# Reading a nanobody interface with an ABM domain protein

The starting design is a 117-residue nanobody (VHH), modelled against loops and a neighbouring helix of its target, an ABM domain-containing protein from Actinomycetes.

Target sequence: MTVIATLELRLRPDRLDDAPAVLEEVLAETRAFPGNHGVEVLTDVEDPTHVTALERWESLEHDDAYRTWRAGDGQRPALAALLAAAPVLTRWSTSS

Starting nanobody: QLQLVESGGGLVQAGGSLRLSCTASGSFALYGWFRQGPGKEREFVASIKVSGGSTYYVDSVKGRFTISRDNAKNTLYLQMNSLKSEDTAVYYCAAHPGYTLGKYQHWGKGTRVTVSS

In silico complex, binder last:
Amino acid sequence: MTVIATLELRLRPDRLDDAPAVLEEVLAETRAFPGNHGVEVLTDVEDPTHVTALERWESLEHDDAYRTWRAGDGQRPALAALLAAAPVLTRWSTSS
Amino acid sequence: QLQLVESGGGLVQAGGSLRLSCTASGSFALYGWFRQGPGKEREFVASIKVSGGSTYYVDSVKGRFTISRDNAKNTLYLQMNSLKSEDTAVYYCAAHPGYTLGKYQHWGKGTRVTVSS
């Protein structure tokens, strides 16, 4: 069953210029991870500091493996340095 | 055409105050003030979100500077109190449309602030 993961980010307003390059590098790793079926980056039309990575995963198990790796060896301090708040992860299945 | 026009710069003694203004001829999602001191790179000072009005400041100006906005006049302000010689810079108004990831895209020409000791 395909899983959608949304990672909600709150960017520091003083680091907006740095965000595209750092996100591109991080999300390239996401797209290369086993079971990933694509990532879209969504920017809130009313708040450019509010960004969501919409990730498609083959299964919950693939996303779990990815999250475990990202919490350990896959940590990327450069992304954390851009954030004004902790990211919020939500995982979805499509109903229709 | 989208334009940002700053005013209010000048010469002030250390410890003094100035209020900068920036009039915008368009709508944006995020406004900011930046500054560039002599021989330095341009640096962020403060921002204000149009939606919700939340503000954010660089540590070096917290408690001394206040960013605000008058929605009806489409005018951004920077109240600068307790000025220090380190605050000497050209101050730029900047704006972000909100629908793109990345940098502030619209900039004024700047207004010069000189703080004498």

Residues are numbered sequentially along each chain, without an antibody numbering scheme. On an acidic target loop, binder A29 lies against E46, binder L30 and H96 meet P48, and binder K49 pairs with D47 and T49. Binder F44 and Y56 cover target P13 and D14 on another loop. Toward the helix, binder Y104 contacts target P13 and L16, binder K103 meets target D17, and binder L101 rests on target P20, L23 and V51.

Every structure here is a prediction, and every binding outcome is inferred from such models rather than measured. Each mutant is compared with the parent, meaning the best design so far.

## The acidic loop and the helix

Q: What happens when the binder takes S51→K and L101→I together?

A: Predicted affinity rises, and this mutant becomes the parent. Binder S51 only grazes target E46, whereas the longer, positively charged lysine lies against it and forms a salt bridge. Binder I101 covers target P20, L23 and V51, as leucine does. The new charge pair is the likelier explanation, but neither substitution is tested alone.

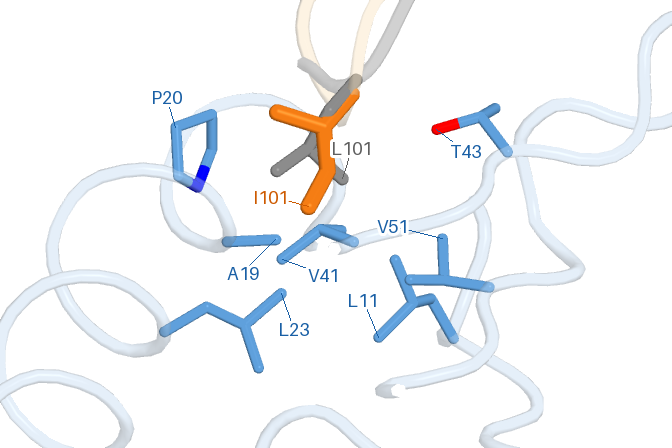
Binder L101→I, with the old side chain gray, the new one orange and target residues, including P20, L23 and V51, blue. Throughout, dashed lines are the polar contacts of just the one model drawn; the text counts only contacts that most of the models share.

Q: How does Y104→T fare?

A: It ranks far lower. The parent's tyrosine hydrogen-bonds to the backbone of target P13 and leans on target L16, with a further backbone hydrogen bond to target D17. The mutant cannot be placed reliably on the target. Threonine keeps a hydroxyl but probably lacks the reach and broad surface of the ring.

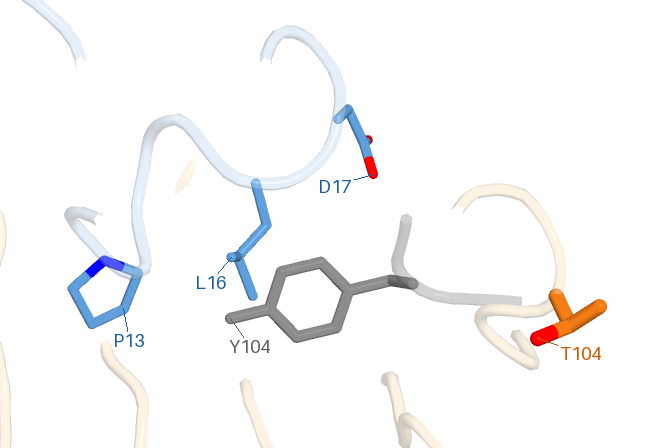
Binder Y104→T laid onto the parent's pose, beside target P13, L16 and D17.

Q: What follows from G98→M with G102→T?

A: Computed binding goes down. Both binder glycines skim the target, G98 near T43 to V45 and P48, and G102 near the helix. Their larger replacements gain no firm contact, and binder I101 loses its packing against target L23. Added bulk may shift this binder loop, though either substitution could be responsible.

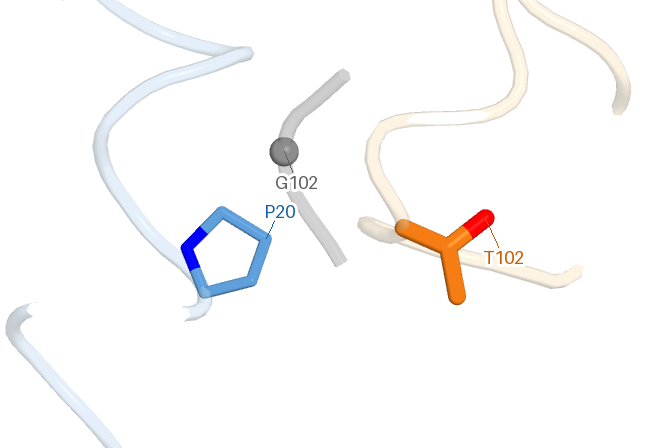
Binder G102→T near target P20, with the parent laid onto the mutant's pose.

## Around target P13 and D14

Q: What does Y56→K do?

A: The substitution is predicted to impair binding. Binder Y56 lies across target P13 and D14 and hydrogen-bonds to D14, while lysine keeps only the proline contact. A positive charge might seem a natural partner for aspartate, but no salt bridge appears in the model.

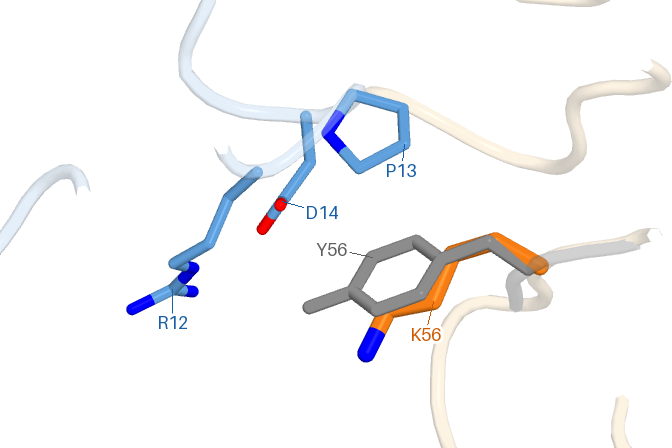
Binder Y56→K beside target R12, P13 and D14.

Q: And Y56→A at the same position?

A: This mutant also ranks lower. Alanine just brushes target P13 and gives up the contacts with target D14. Since both a long, flexible side chain and a small one fall short, the site seems to prefer tyrosine's flat ring and polar tip.

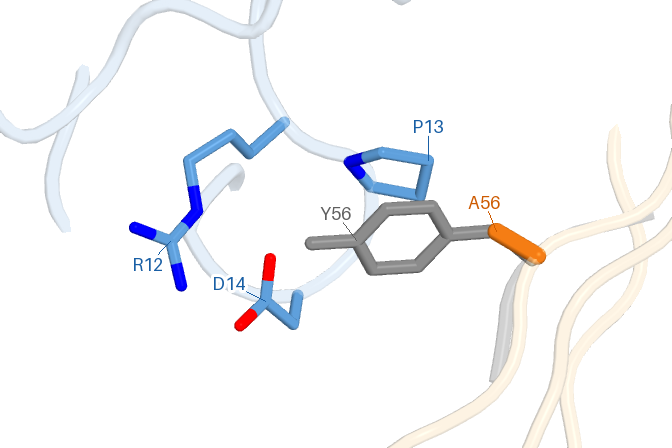
Binder Y56→A with target R12, P13 and D14.

## From target L16 to the T43–T49 stretch

Q: How does the pair T100→L and Y104→I compare with the parent?

A: Predicted affinity falls sharply, and no dependable pose emerges. In the parent, binder T100 hardly reaches target T43, while binder Y104 engages target P13, L16 and D17. Losing the tyrosine is the stronger suspect, although this pair cannot separate the effects.

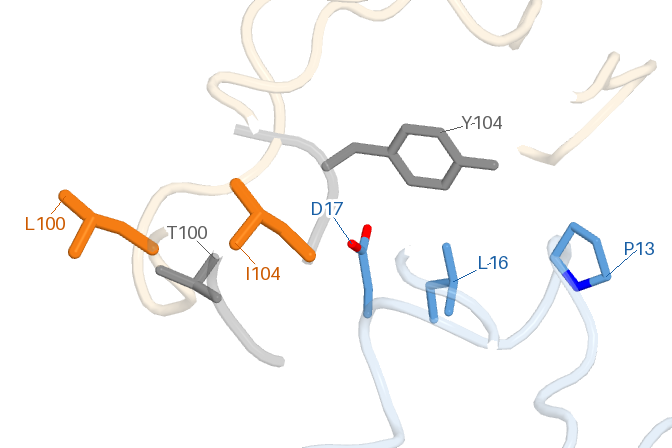
Binder Y104→I and T100→L laid onto the parent's pose, with target P13, L16 and D17.

Q: What comes of combining L30→Y and Y104→N?

A: The calculation strongly disfavors the combination and leaves its placement uncertain. Binder L30 sits against target P48 in the parent, where a tyrosine might be crowded. At binder position 104, asparagine can form hydrogen bonds but offers little hydrophobic surface to target L16. Either change could contribute.

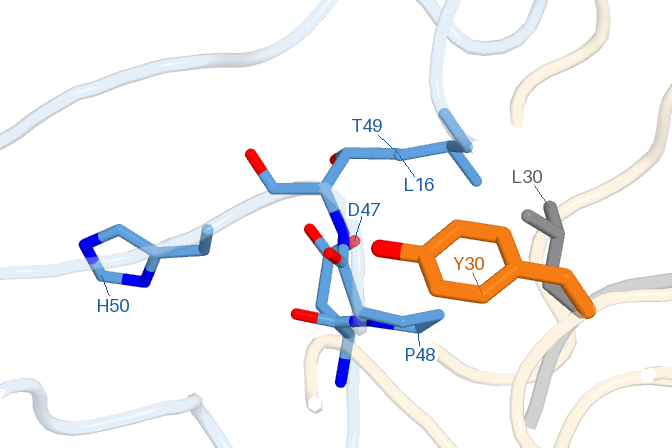
Binder L30→Y laid onto the parent's pose, near target D47, P48 and T49.

Q: What is the effect of Y99→G?

A: Computed binding goes up, and G99 is carried forward. Binder Y99 has no consistent target contact, whereas glycine forms a backbone-to-backbone hydrogen bond with target D44. Glycine permits backbone angles that other residues resist, which may let the chains approach. Elsewhere, binder I101 gains contact with target A19. Binder Y56 loses its hydrogen bond to target D14, and binder Y104 its backbone bond to target D17, so those bonds appear expendable here.

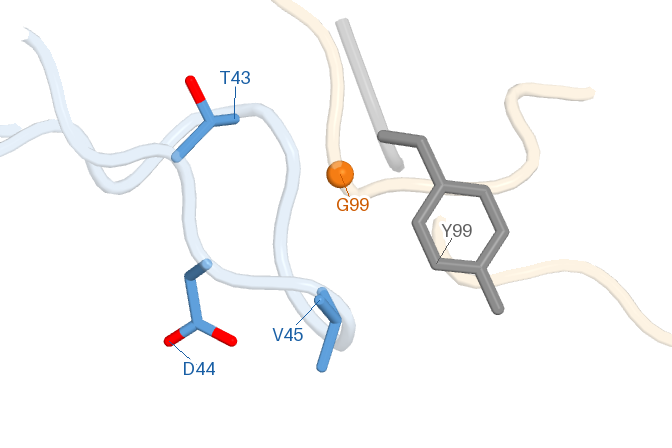
Binder Y99→G alongside target T43, D44 and V45.

Q: Where does a mutant with L30→F and K49→G rank?

A: It ranks far below the new parent, with no trustworthy model of the complex. Glycine removes the binder side chain that forms a salt bridge with target D47 and a hydrogen bond with target T49. Phenylalanine meanwhile adds bulk beside target P48. Both are plausible costs, and their shares are unknown.

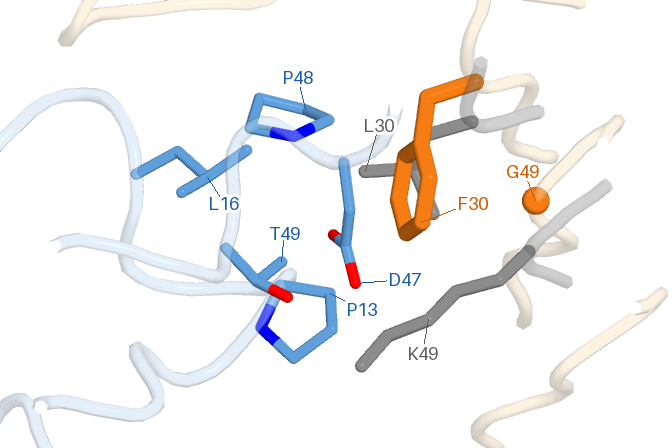
Binder L30→F and K49→G, with target residues including D47, P48 and T49.

Q: What does Y104→I do on its own?

A: It is predicted to impair binding severely. The binder again finds no reliable pose, so the earlier T100→L is not needed for such a loss. Isoleucine is hydrophobic, but its side chain cannot hydrogen-bond to the backbone of target P13 and may fit target L16 poorly. Hydrophobicity alone seems insufficient.

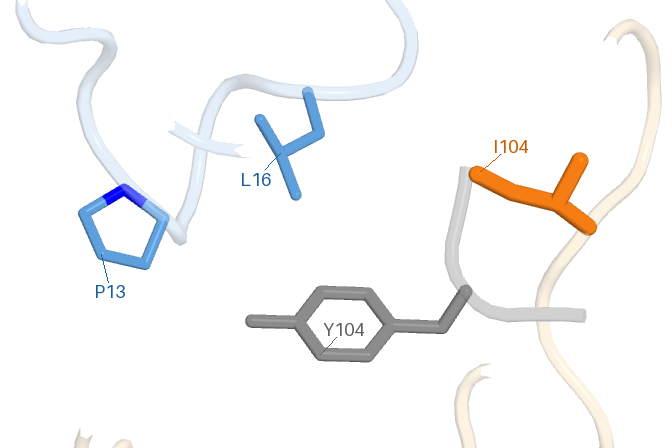
Binder Y104→I laid onto the parent's pose, next to target P13 and L16.

## The rim of the interface

Q: How is S47→T received?

A: It is disfavored by the calculation. Binder S47 scarcely meets target P13, and threonine, with its extra methyl group, packs against it. The contacts do not explain the loss, a reminder that closer contact need not mean a better design.

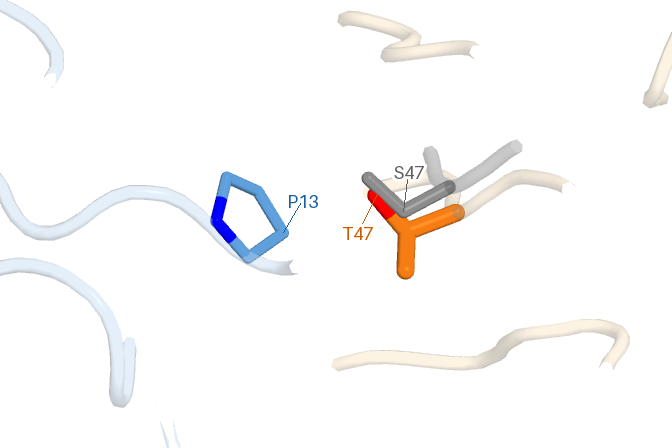
Binder S47→T beside target P13.

Q: What about G52→T?

A: Predicted affinity is essentially unchanged, and the parent is kept. Neither residue makes lasting contact with the target, which may be why this binder position tolerates the added side chain.

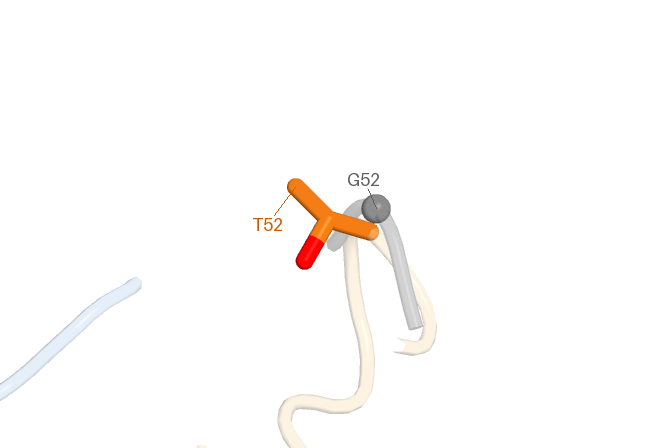
Binder G52→T, with no target residue close enough to be drawn.

## Target P48 and the helix face

Q: What results from H96→L together with I101→L?

A: The pair is predicted to improve binding, and the mutant becomes the parent. Binder L96 rests on target P48 as histidine does, perhaps as a better nonpolar match for the proline ring. Binder position 101, leucine once more, keeps target P20 and L23 but gives up A19, T43 and V51. Binder Y56 regains its hydrogen bond to target D14, and the backbone of binder G99 adds one to target T43. Neither substitution can be credited separately.

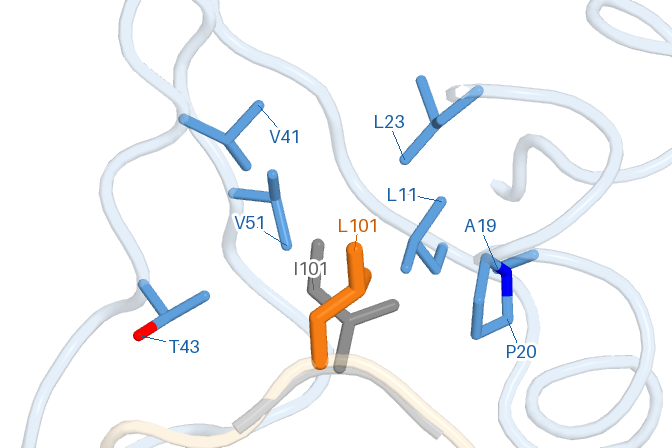
Binder I101→L among target residues including A19, P20, L23, T43 and V51.

Q: How do G98→S and Y104→M fare together?

A: Computed binding goes down steeply, and the mutant's position on the target is unresolved. Binder G98 runs lightly along target D44 to P48, where there may be little room for a side chain. Methionine is long, but lacks the ring and hydroxyl that binder Y104 offers target L16 and P13. The earlier single substitutions at 104 suggest that this loss could suffice.

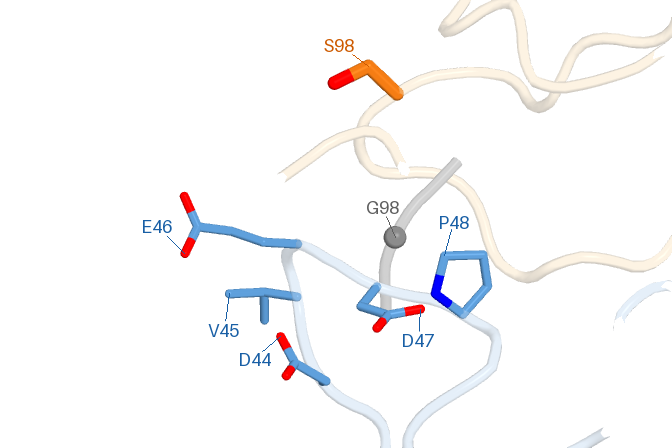
Binder G98→S laid onto the parent's pose, along target D44 to P48.

Q: What happens with S47→G and Y104→E?

A: Predicted affinity falls a long way. Neither new residue holds a contact with the target, so the tyrosine's links to target P13 and L16 are gone. Binder Y56 also loses its hydrogen bonds to target R12 and D14 and its packing on D14, although binder L101 picks up target V51. Glutamate may be unwelcome near target D17, but neutral replacements also do badly, pointing more toward the missing tyrosine. The role of S47→G is not isolated.

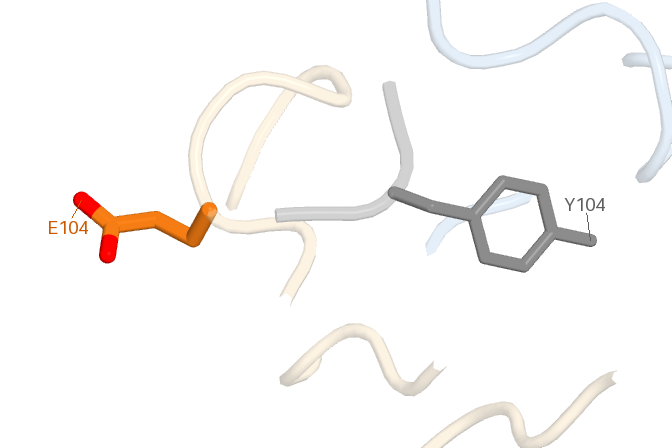
Binder Y104→E, with the parent laid onto the mutant's pose and no target residue near enough to be drawn.

Q: How does A29→H with G102→I compare?

A: This mutant ranks much lower and yields no convincing pose. In the parent, binder A29 brushes target E46 to P48, and binder G102 brushes target L16 and P20. Light contact need not mean spare room, and either larger residue might obstruct the fit.

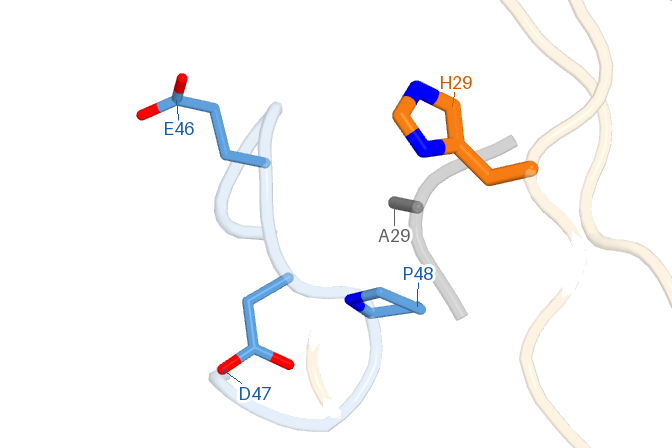
Binder A29→H laid onto the parent's pose, near target E46, D47 and P48.

## The whole interface

The best design overall carries S51→K, H96→L and Y99→G, with binder position 101 back at its original leucine. It ranks far higher than the start, and its predicted interface is moderately confident.

Final nanobody: QLQLVESGGGLVQAGGSLRLSCTASGSFALYGWFRQGPGKEREFVASIKVKGGSTYYVDSVKGRFTISRDNAKNTLYLQMNSLKSEDTAVYYCAALPGGTLGKYQHWGKGTRVTVSS

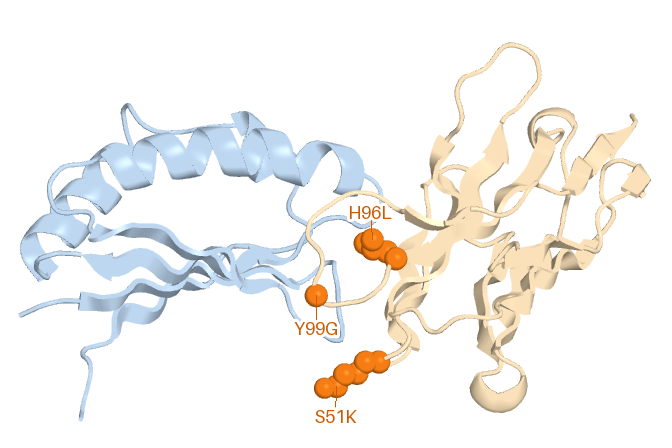
The final complex, with the target pale blue, the binder pale orange and the side chains that differ from the start as orange spheres.

Along the target's acidic loop, the predictions favor positive charges that reach their partners, with binder K49 at target D47 and binder K51 at target E46. Binder L30 and L96 supply nonpolar cover for target P48. These preferences rest on paired substitutions, whereas glycine at binder position 99, whose backbone bonds to target T43 and D44, is favored on its own.

Around target P13, the predictions favor tyrosines, which combine packing with hydrogen bonding. Binder Y104 is the clearest case, since every mutant lacking it ranks far lower. Binder Y56 is preferred over lysine or alanine, and shares target P13 and D14 with the untested binder F44. On the helix, target P20 and L23 accept leucine or isoleucine at binder position 101.

The calculations argue against replacing either tyrosine or putting threonine at binder position 47. With less certainty, because the changes come in pairs, they also disfavor removing binder K49, placing an aromatic ring at binder position 30, and enlarging binder A29, G98 or G102.